Engineer: The target is ureidoglycolate lyase from Pseudomonadota: MKRLSPRPLDADSFRPFGEVIEPDNSTEIRLINNGTTTRFHDIAPVDVASGGGHALISIFRGKPFSLPLEISMLERHPLGSQAFMPLEGRPYLVVVAPDRDGQPGEPVAFLASGRQGVSYAKGTWHHPLIALEDVSDFLVVDRGGTGSNLVEFLLPEPVRVDPI

The starting minibinder is: SAEEEFDAALKPFKKLRKAWRALRNAVLLPKPVDEAAVSEAYEQVRRDFEEARKPELFRPAAERLLERAERYVEKAREKIAEQREEAAR

Here is the predicted structure of the unmutated complex.
């Protein structure tokens, strides 16, 4: 059985899969409103227009998992990016993989802090939401519209994500 | 191992990212902007890009970072032109 050791989530190591939502990953820092507001500008695109799509805002409520965890599938959204921002400051797990000819390549596991969101780039292989510690709510920005926006892949063998 | 391959691909990308931040800071922070410092920082971005683009996994991200670096160089040229116009008055 293949094993993954979660690595700390950081913007540089996540870059093949999308963007980490945190102030340090902004494109530009702007001081606005006469100096009372710092804008951490343009952290991640909302890329949802393919096939005539539009942005949706939702809340996802995830039941917690414990490590070690076995995963048996990954999914991707070919028509839109999908962003998650934790609302309660609890850590969560992110499992992603690059695309290799329409199938997931080698998976990578990240441990995200409760101060970090993620935005999966359009078409990025990922596991569905994995909350840790307790039931956790996430602000989600993704695509509404017509068209097929979910591709699932059953892994040939389960993958074990080891404890931290 | 898969982890070793990932880390080997990540390492040159982190060097590029560091060089890119140095360029961004050279363009955004000084008043006046130092043209030689920007040029030197951009040359370092170019060198680190050549290593960062070799591993396939990070290549698209490295390419986007180079594009952003080129936009910072354009921004620096605009600031330098404004500085020269002000000094001529």
């Amino acid at each position: 059985m293949k094993r993954l050791s979660p690595r700390p989530l950081d913007a540089d190591s996540f870059r093949p899969f999308g963007e980490v939502i945190e102030p340090d990953n902004s494109t530009e820092i702007r001081l606005i409103n006469n100096g009372t507001t710092t804008r951490f500008h343009d952290i991640a695109p909302v890329d949802v227009a393919s096939g005539g799509g539009h942005a949706l805002i939702s809340i996802f409520r995830g039941k917690p998992f414990s490590l070690p965890l076995e995963i048996s599938m990954l999914e991707r959204h070919p028509l839109g990016s999908q962003a998650f921002m934790p609302l309660e400051g609890r850590p969560y797990l992110v499992v992603v993989a690059p695309d290799r000819d329409g199938q997931p390549g080698e998976p990578v596991a990240f441990l995200a802090s409760g101060r970090q969101g993620v935005s999966y780039a359009k078409g990025t292989w990922h596991h569905p939401l994995i909350a840790l510690e307790d039931v956790s709510d996430f602000l989600v920005v993704d695509r509404g519209g017509t068209g097929s926006n979910l591709v699932e892949f059953l892994l040939p063998e389960p993958v074990r994500v080891d404890p931290i | 191992s898969a982890e070793e391959e990932f880390d080997a691909a990540l390492k040159p990308f982190k060097k590029l990212r560091k060089a890119w931040r140095a360029l961004r800071n050279a363009v955004l922070l000084p008043k006046p902007v130092d043209e030689a410092a920007v040029s030197e920082a951009y040359e370092q971005v170019r060198r680190d890009f050549e290593e960062a683009r070799k591993p396939e996994l990070f290549r698209p991200a490295a390419e986007r970072l180079l594009e952003r670096a080129e936009r910072y160089v354009e921004k620096a040229r605009e600031k330098i032109a404004e500085q020269r116009e002000e000094a001529a008055r």

Nothing here is measured; all structures and outcomes are computed predictions.

The first mutant is Asp7→Glu + Leu57→Met. Binder Asp7, in helix 1, forms a salt bridge with target Arg7, and Leu57, in helix 3, rests against target Pro16 and Pro98. Is predicted binding up, down or flat?

Analyst: Down, so the starting design remains the current lead. Both new residues keep those contacts, but binder Phe58 loses target Ser13. The longer side chains may disturb the fit, though neither can be blamed alone.

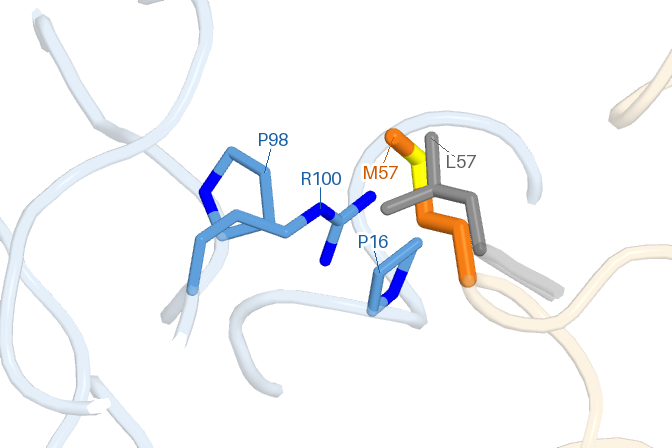
Leu57→Met near target Pro16, Pro98 and Arg100, with the old side chain gray, the new one orange and target residues blue. In every panel, a dashed line is a polar contact in that particular model; the description keeps to bonds found in a majority of the models.

Engineer: Binder Leu28, in helix 1, has no stable target contact. What would you anticipate from Leu28→Phe?

Analyst: Essentially no change in predicted binding, so it is not kept. The ring reaches target Glu28, which apparently adds little here.

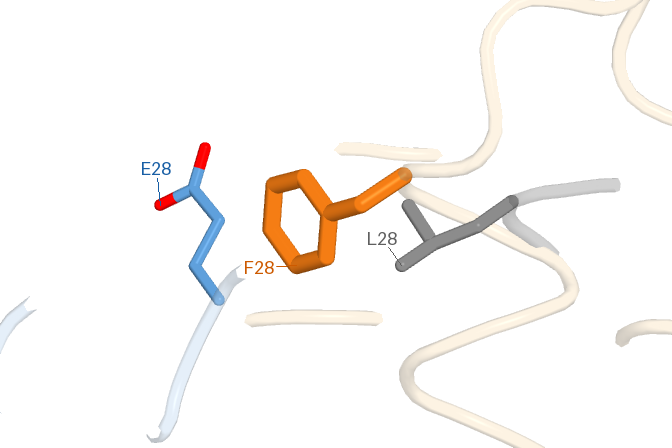
Leu28→Phe beside target Glu28.

Engineer: Binder Ala2 touches target Glu106, Phe6 sits against target Arg7, Ser13, Phe17 and Val108, and Leu57 meets the two prolines. Is Ala2→Tyr + Phe6→Tyr + Leu57→Ile favourable or unfavourable?

Analyst: Strongly unfavourable in the prediction. The binder cannot be placed reliably, so its new contacts are unknown. A hydroxyl may suit Phe6's partly hydrophobic site poorly, but the other replacements could also contribute.

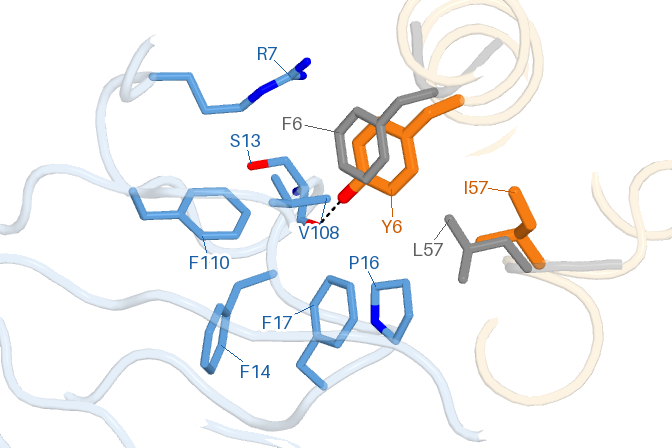
Phe6→Tyr and Leu57→Ile among target residues including Arg7, Pro16, Phe17 and Val108.

Engineer: Does Phe6→Glu + Tyr72→Ile improve binding? It replaces that same helix 1 ring and a helix 3 tyrosine with no consistent target contact.

Analyst: No, predicted binding is far worse, and no dependable complex emerges. Putting a carboxylate against target Phe17 and Val108 is the likelier cause, since burying a charge is costly.

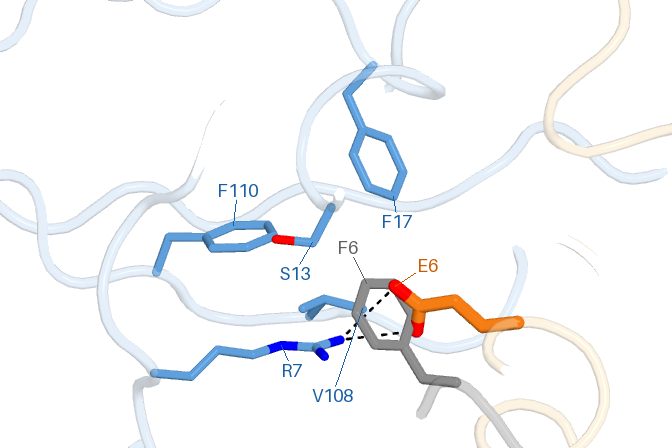
Phe6→Glu with target Arg7, Ser13, Phe17, Val108 and Phe110.

Engineer: In binder helix 3, Leu57 covers the target prolines, Arg64 grazes target Arg15, and Lys75 has no regular partner. Up, down or flat after Leu57→Lys + Arg64→Leu + Lys75→Gln?

Analyst: Sharply down, by prediction, with the binder's position uncertain. Proline rings offer a nonpolar surface that probably suits leucine better than lysine, although that replacement is not isolated.

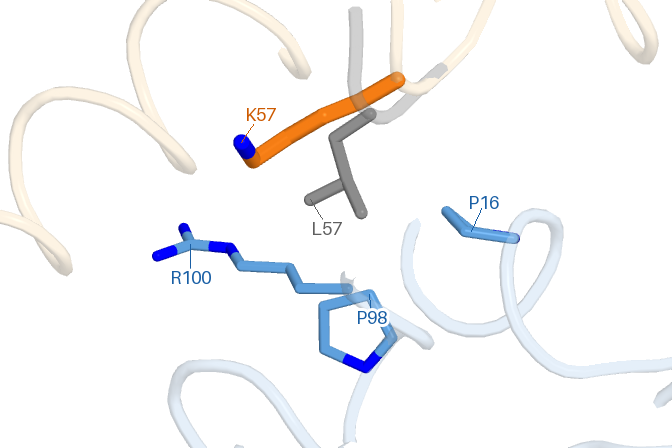
Leu57→Lys near target Pro16, Pro98 and Arg100.

Engineer: What would you expect from Phe6→Lys + Arg68→Asp? Binder Phe6 occupies the patch around target Phe17, while Arg68, in helix 3, only brushes target Thr27.

Analyst: A large predicted decline, with no trustworthy arrangement. Mutants with tyrosine, glutamate or lysine at binder position 6 all fare badly, suggesting a need for a nonpolar side chain, though each carries other replacements.

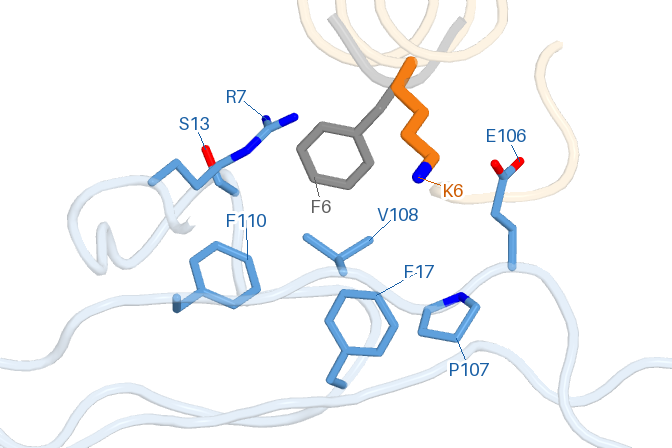
Phe6→Lys among target residues including Arg7, Ser13, Phe17 and Val108.

Engineer: Binder Phe58, in helix 3, lies against target Ser13 and Pro16. State whether Phe58→Ser is favourable or unfavourable.

Analyst: Very unfavourable for predicted binding. The complex is no longer well defined, and here one replacement is responsible. Small, polar serine presumably cannot replace the ring's broad contact with proline.

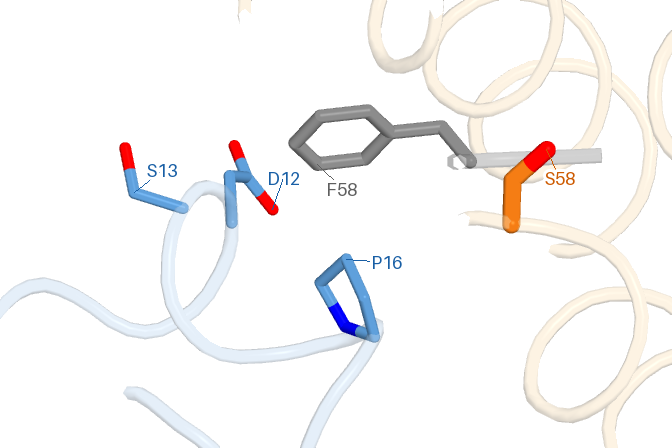
Phe58→Ser with target Asp12, Ser13 and Pro16.

Engineer: Binder Arg17 forms a salt bridge with target Asp12, close to the like charge of target Arg15. Binder Ala61 touches that arginine, and Leu57 the prolines. Does Arg17→His + Leu57→Pro + Ala61→Ile improve binding?

Analyst: No, it is predicted to be much worse, and the contacts cannot be read reliably. Histidine may forfeit the salt bridge, proline may distort helix 3, and isoleucine may crowd alanine's space.

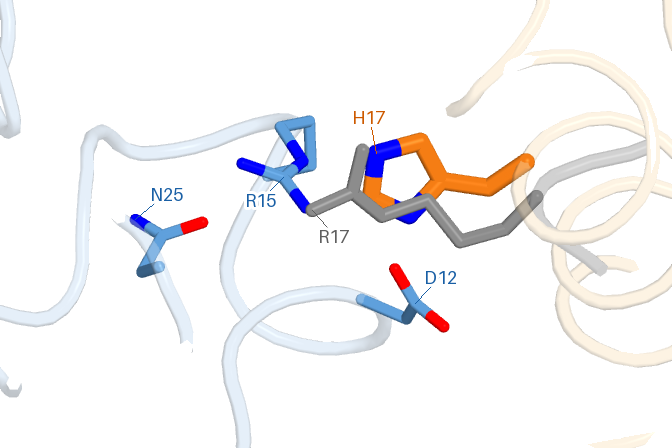
Arg17→His near target Asp12, Arg15 and Asn25.

Engineer: Binder Arg21, in helix 1, makes only glancing contact with target Asp12. Up, down or flat after Arg21→Glu?

Analyst: Up in the prediction, and this becomes the current lead. Glu21 has no lasting target contact, but binder Leu28 now touches target Glu28 and binder Tyr72 hydrogen-bonds to it, while Phe58 loses target Ser13. The benefit seems indirect, perhaps from a shift in how the binder sits.

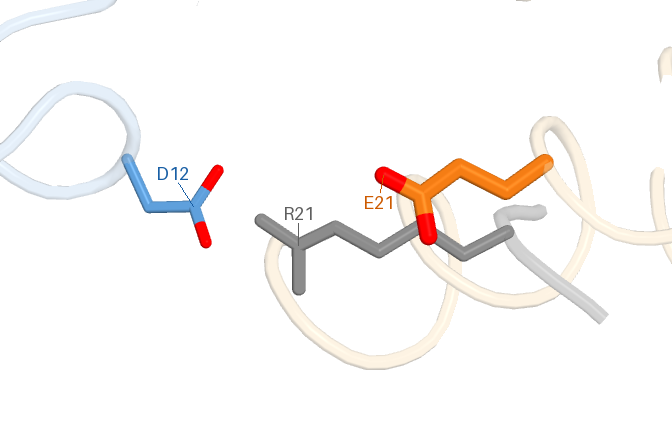
Arg21→Glu beside target Asp12.

Engineer: Binder Leu65, in helix 3, makes no sustained contact with the target. What would you anticipate from Leu65→Asp?

Analyst: Essentially no predicted change, so the current lead stays. Asp65 finds no partner either. Binder Phe58 regains target Ser13, while the contacts from Leu28 and Tyr72 to target Glu28 disappear.

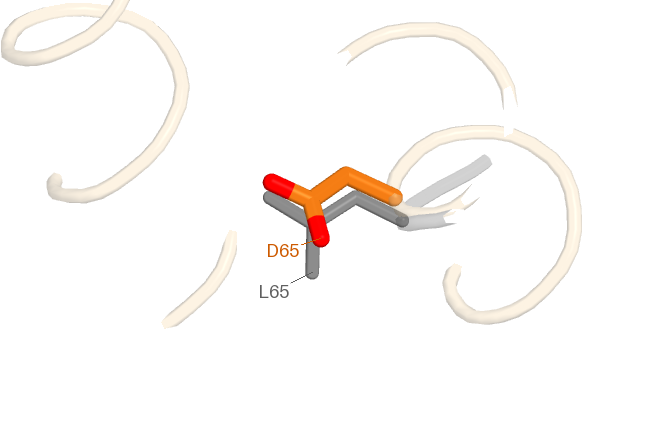
Leu65→Asp, with no target residue close enough to be drawn.

Engineer: In the current lead, binder Trp20 and Arg68 both lean on target Thr27. Is Trp20→Tyr + Arg68→Ile favourable or unfavourable?

Analyst: Unfavourable, as modelled. Neither new residue holds a target contact, and binder Leu28 and Tyr72 lose target Glu28. The shorter side chains probably cannot reach this target strand.

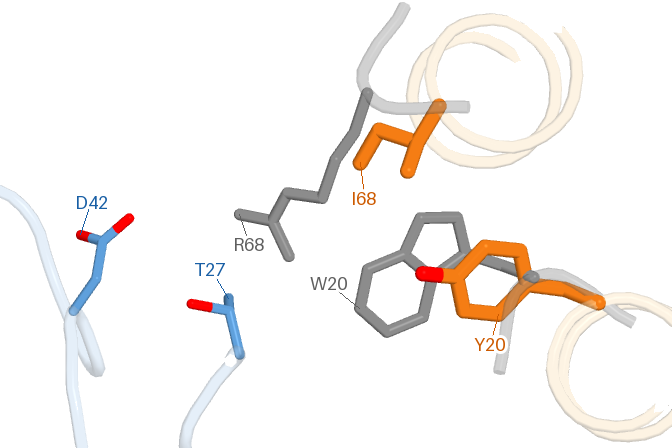
Trp20→Tyr and Arg68→Ile with target Thr27 and Asp42.

Engineer: Does Ala2→Leu + Lys14→Ser + Arg17→Phe improve binding? Along binder helix 1, Ala2 meets target Glu106, while Lys14 and Arg17 both touch target Asp12, the arginine through a salt bridge.

Analyst: No, computed binding is far worse, without a credible placement. Removing two positive charges beside target Asp12 is a plausible cause, consistent with the earlier mutant lacking Arg17.

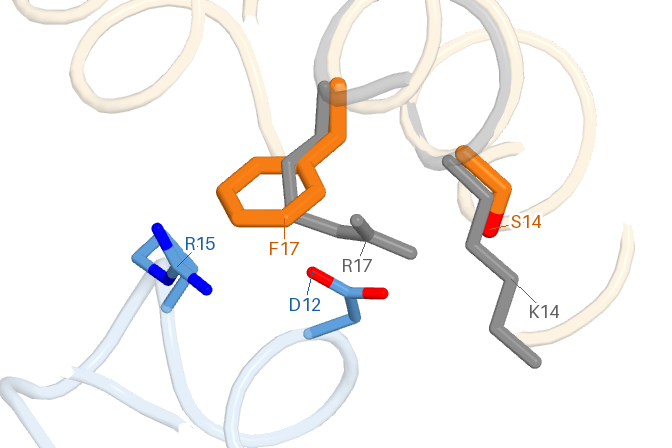
Lys14→Ser and Arg17→Phe, laid onto the current lead's pose, with target Asp12 and Arg15.

Engineer: In helix 3, binder Glu56 skims target Arg100, and Tyr72 hydrogen-bonds to target Glu28. Up, down or flat after Glu56→Gln + Tyr72→Arg?

Analyst: Flat, by prediction, so neither is kept. Gln56 still skims target Arg100, Arg72 just reaches target Thr27, and Phe58 regains target Ser13. The tyrosine's hydrogen bond appears dispensable.

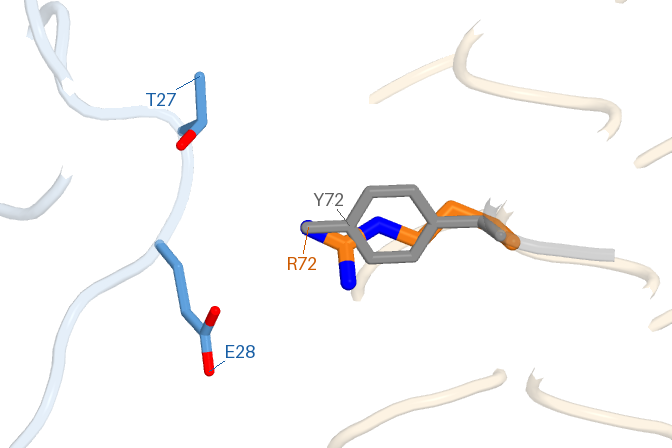
Tyr72→Arg near target Thr27 and Glu28.

Engineer: Binder Phe13, in helix 1, rests on target Arg15, and Leu65 still has no partner. What would you expect from Phe13→Tyr + Leu65→Asp?

Analyst: A predicted improvement, and both replacements enter the current lead. Tyr13 touches target Asp12 and Arg15 and hydrogen-bonds to the latter, while Asp65 stays unengaged. Binder Arg17 gains contact with target Arg15, Phe58 regains target Ser13, and Arg24 hydrogen-bonds to the backbone of target Ser26, although Tyr72 loses its bond to target Glu28. Since Leu65→Asp alone looks neutral, the gain probably comes from tyrosine, which keeps the ring and adds a hydroxyl.

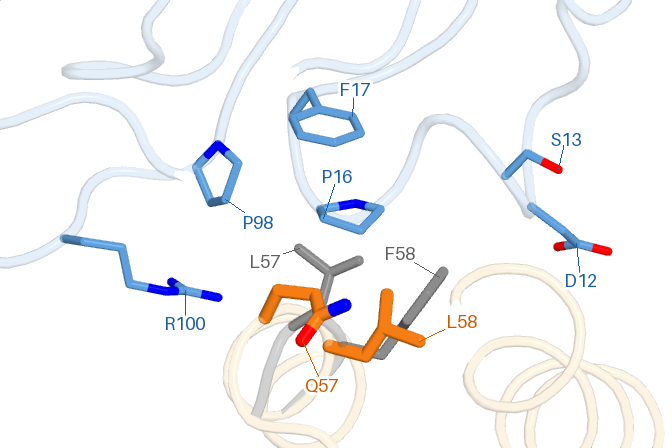
Leu57→Gln and Phe58→Leu, laid onto the earlier design's pose, with target residues including Ser13, Pro16 and Pro98.

Engineer: Just before that mutant in order comes Leu57→Gln + Phe58→Leu, made from the lead carrying only Arg21→Glu. There, both binder residues touch target Pro16, and Leu57 also meets target Pro98. Favourable or unfavourable?

Analyst: Strongly unfavourable in the prediction, with no well-defined complex. Added polarity and a lost ring probably weaken the cover over the prolines. Neither is kept, and the design with Phe13→Tyr + Leu65→Asp goes forward.

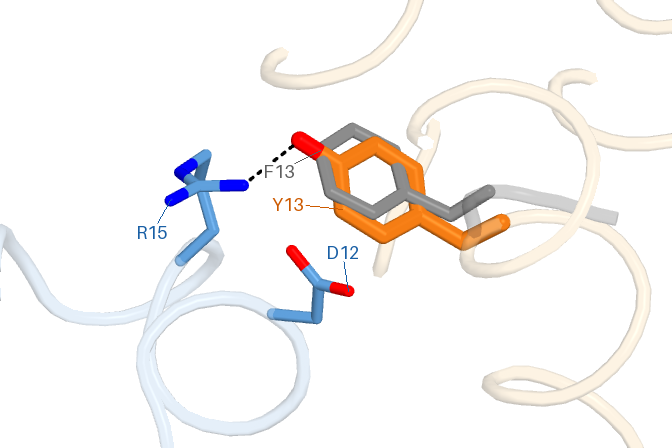
Phe13→Tyr with target Asp12 and Arg15.

Engineer: Binder Lys14 touches target Asp12, Leu28 touches target Glu28, and Tyr72 now hydrogen-bonds to the backbone of target Thr27. Does Lys14→Arg + Leu28→Phe + Tyr72→Asn improve binding?

Analyst: Yes, in the prediction, and all three are kept. Arg14 forms salt bridges with target Asp10 and Asp12, Phe28 spans target Glu28 and Ile29, and Asn72 retains the backbone bond. Binder Glu3 also pairs with target Arg7, Trp20 meets target Thr27, and Arg24 bonds to the backbone of target Asp24. Arginine's broad charged group plausibly suits the two aspartates, but its share is not isolated.

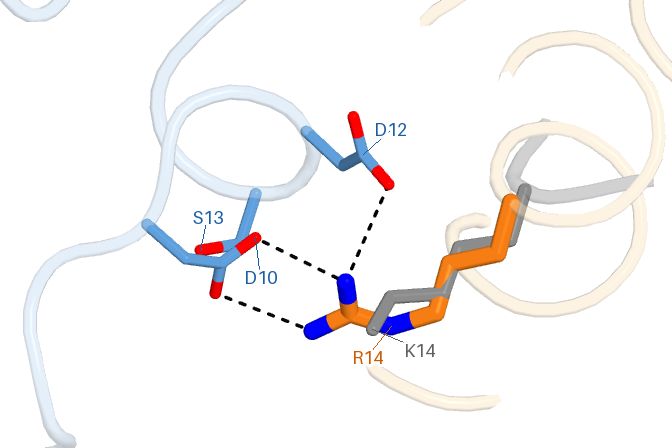
Lys14→Arg near target Asp10, Asp12 and Ser13.

Engineer: Which design is best overall?

Analyst: The one carrying Phe13→Tyr + Lys14→Arg + Arg21→Glu + Leu28→Phe + Leu65→Asp + Tyr72→Asn, predicted to bind far better than the start: SAEEEFDAALKPYRKLRKAWEALRNAVFLPKPVDEAAVSEAYEQVRRDFEEARKPELFRPAAERDLERAERNVEKAREKIAEQREEAAR

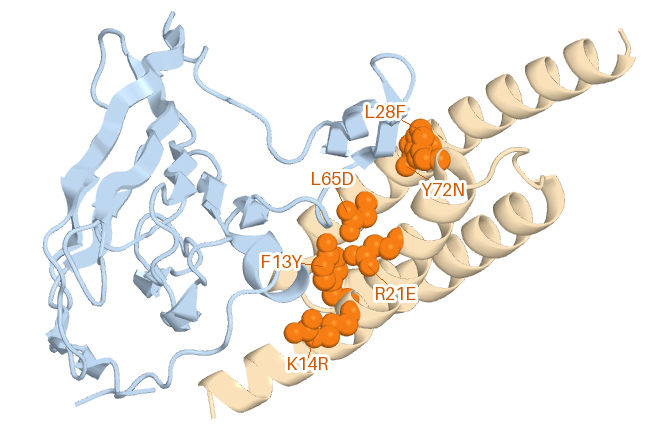
The final complex, with the target pale blue, the binder pale orange and side chains that differ from the start as orange spheres.

Engineer: What does this target want from a binder?

Analyst: The predictions favour nonpolar anchors: binder Phe6 against target Phe17 and Val108, and Leu57 and Phe58 around target Pro16. They favour arginines at binder positions 14 and 17 facing the target's Asp10 and Asp12 patch, and a hydrogen-bonding ring at 13 beside target Arg15. Large side chains at binder positions 20, 24 and 28 reach the target strand from Thr27 to Ile29, and glutamate is preferred to arginine at binder position 21.

Binder positions 65 and 72 look tolerant. The predictions argue against making the anchors polar, stripping positive charge near target Asp12, or shortening binder Trp20 and Arg68 together. Of these cautions, only the one for Phe58 rests on a single replacement.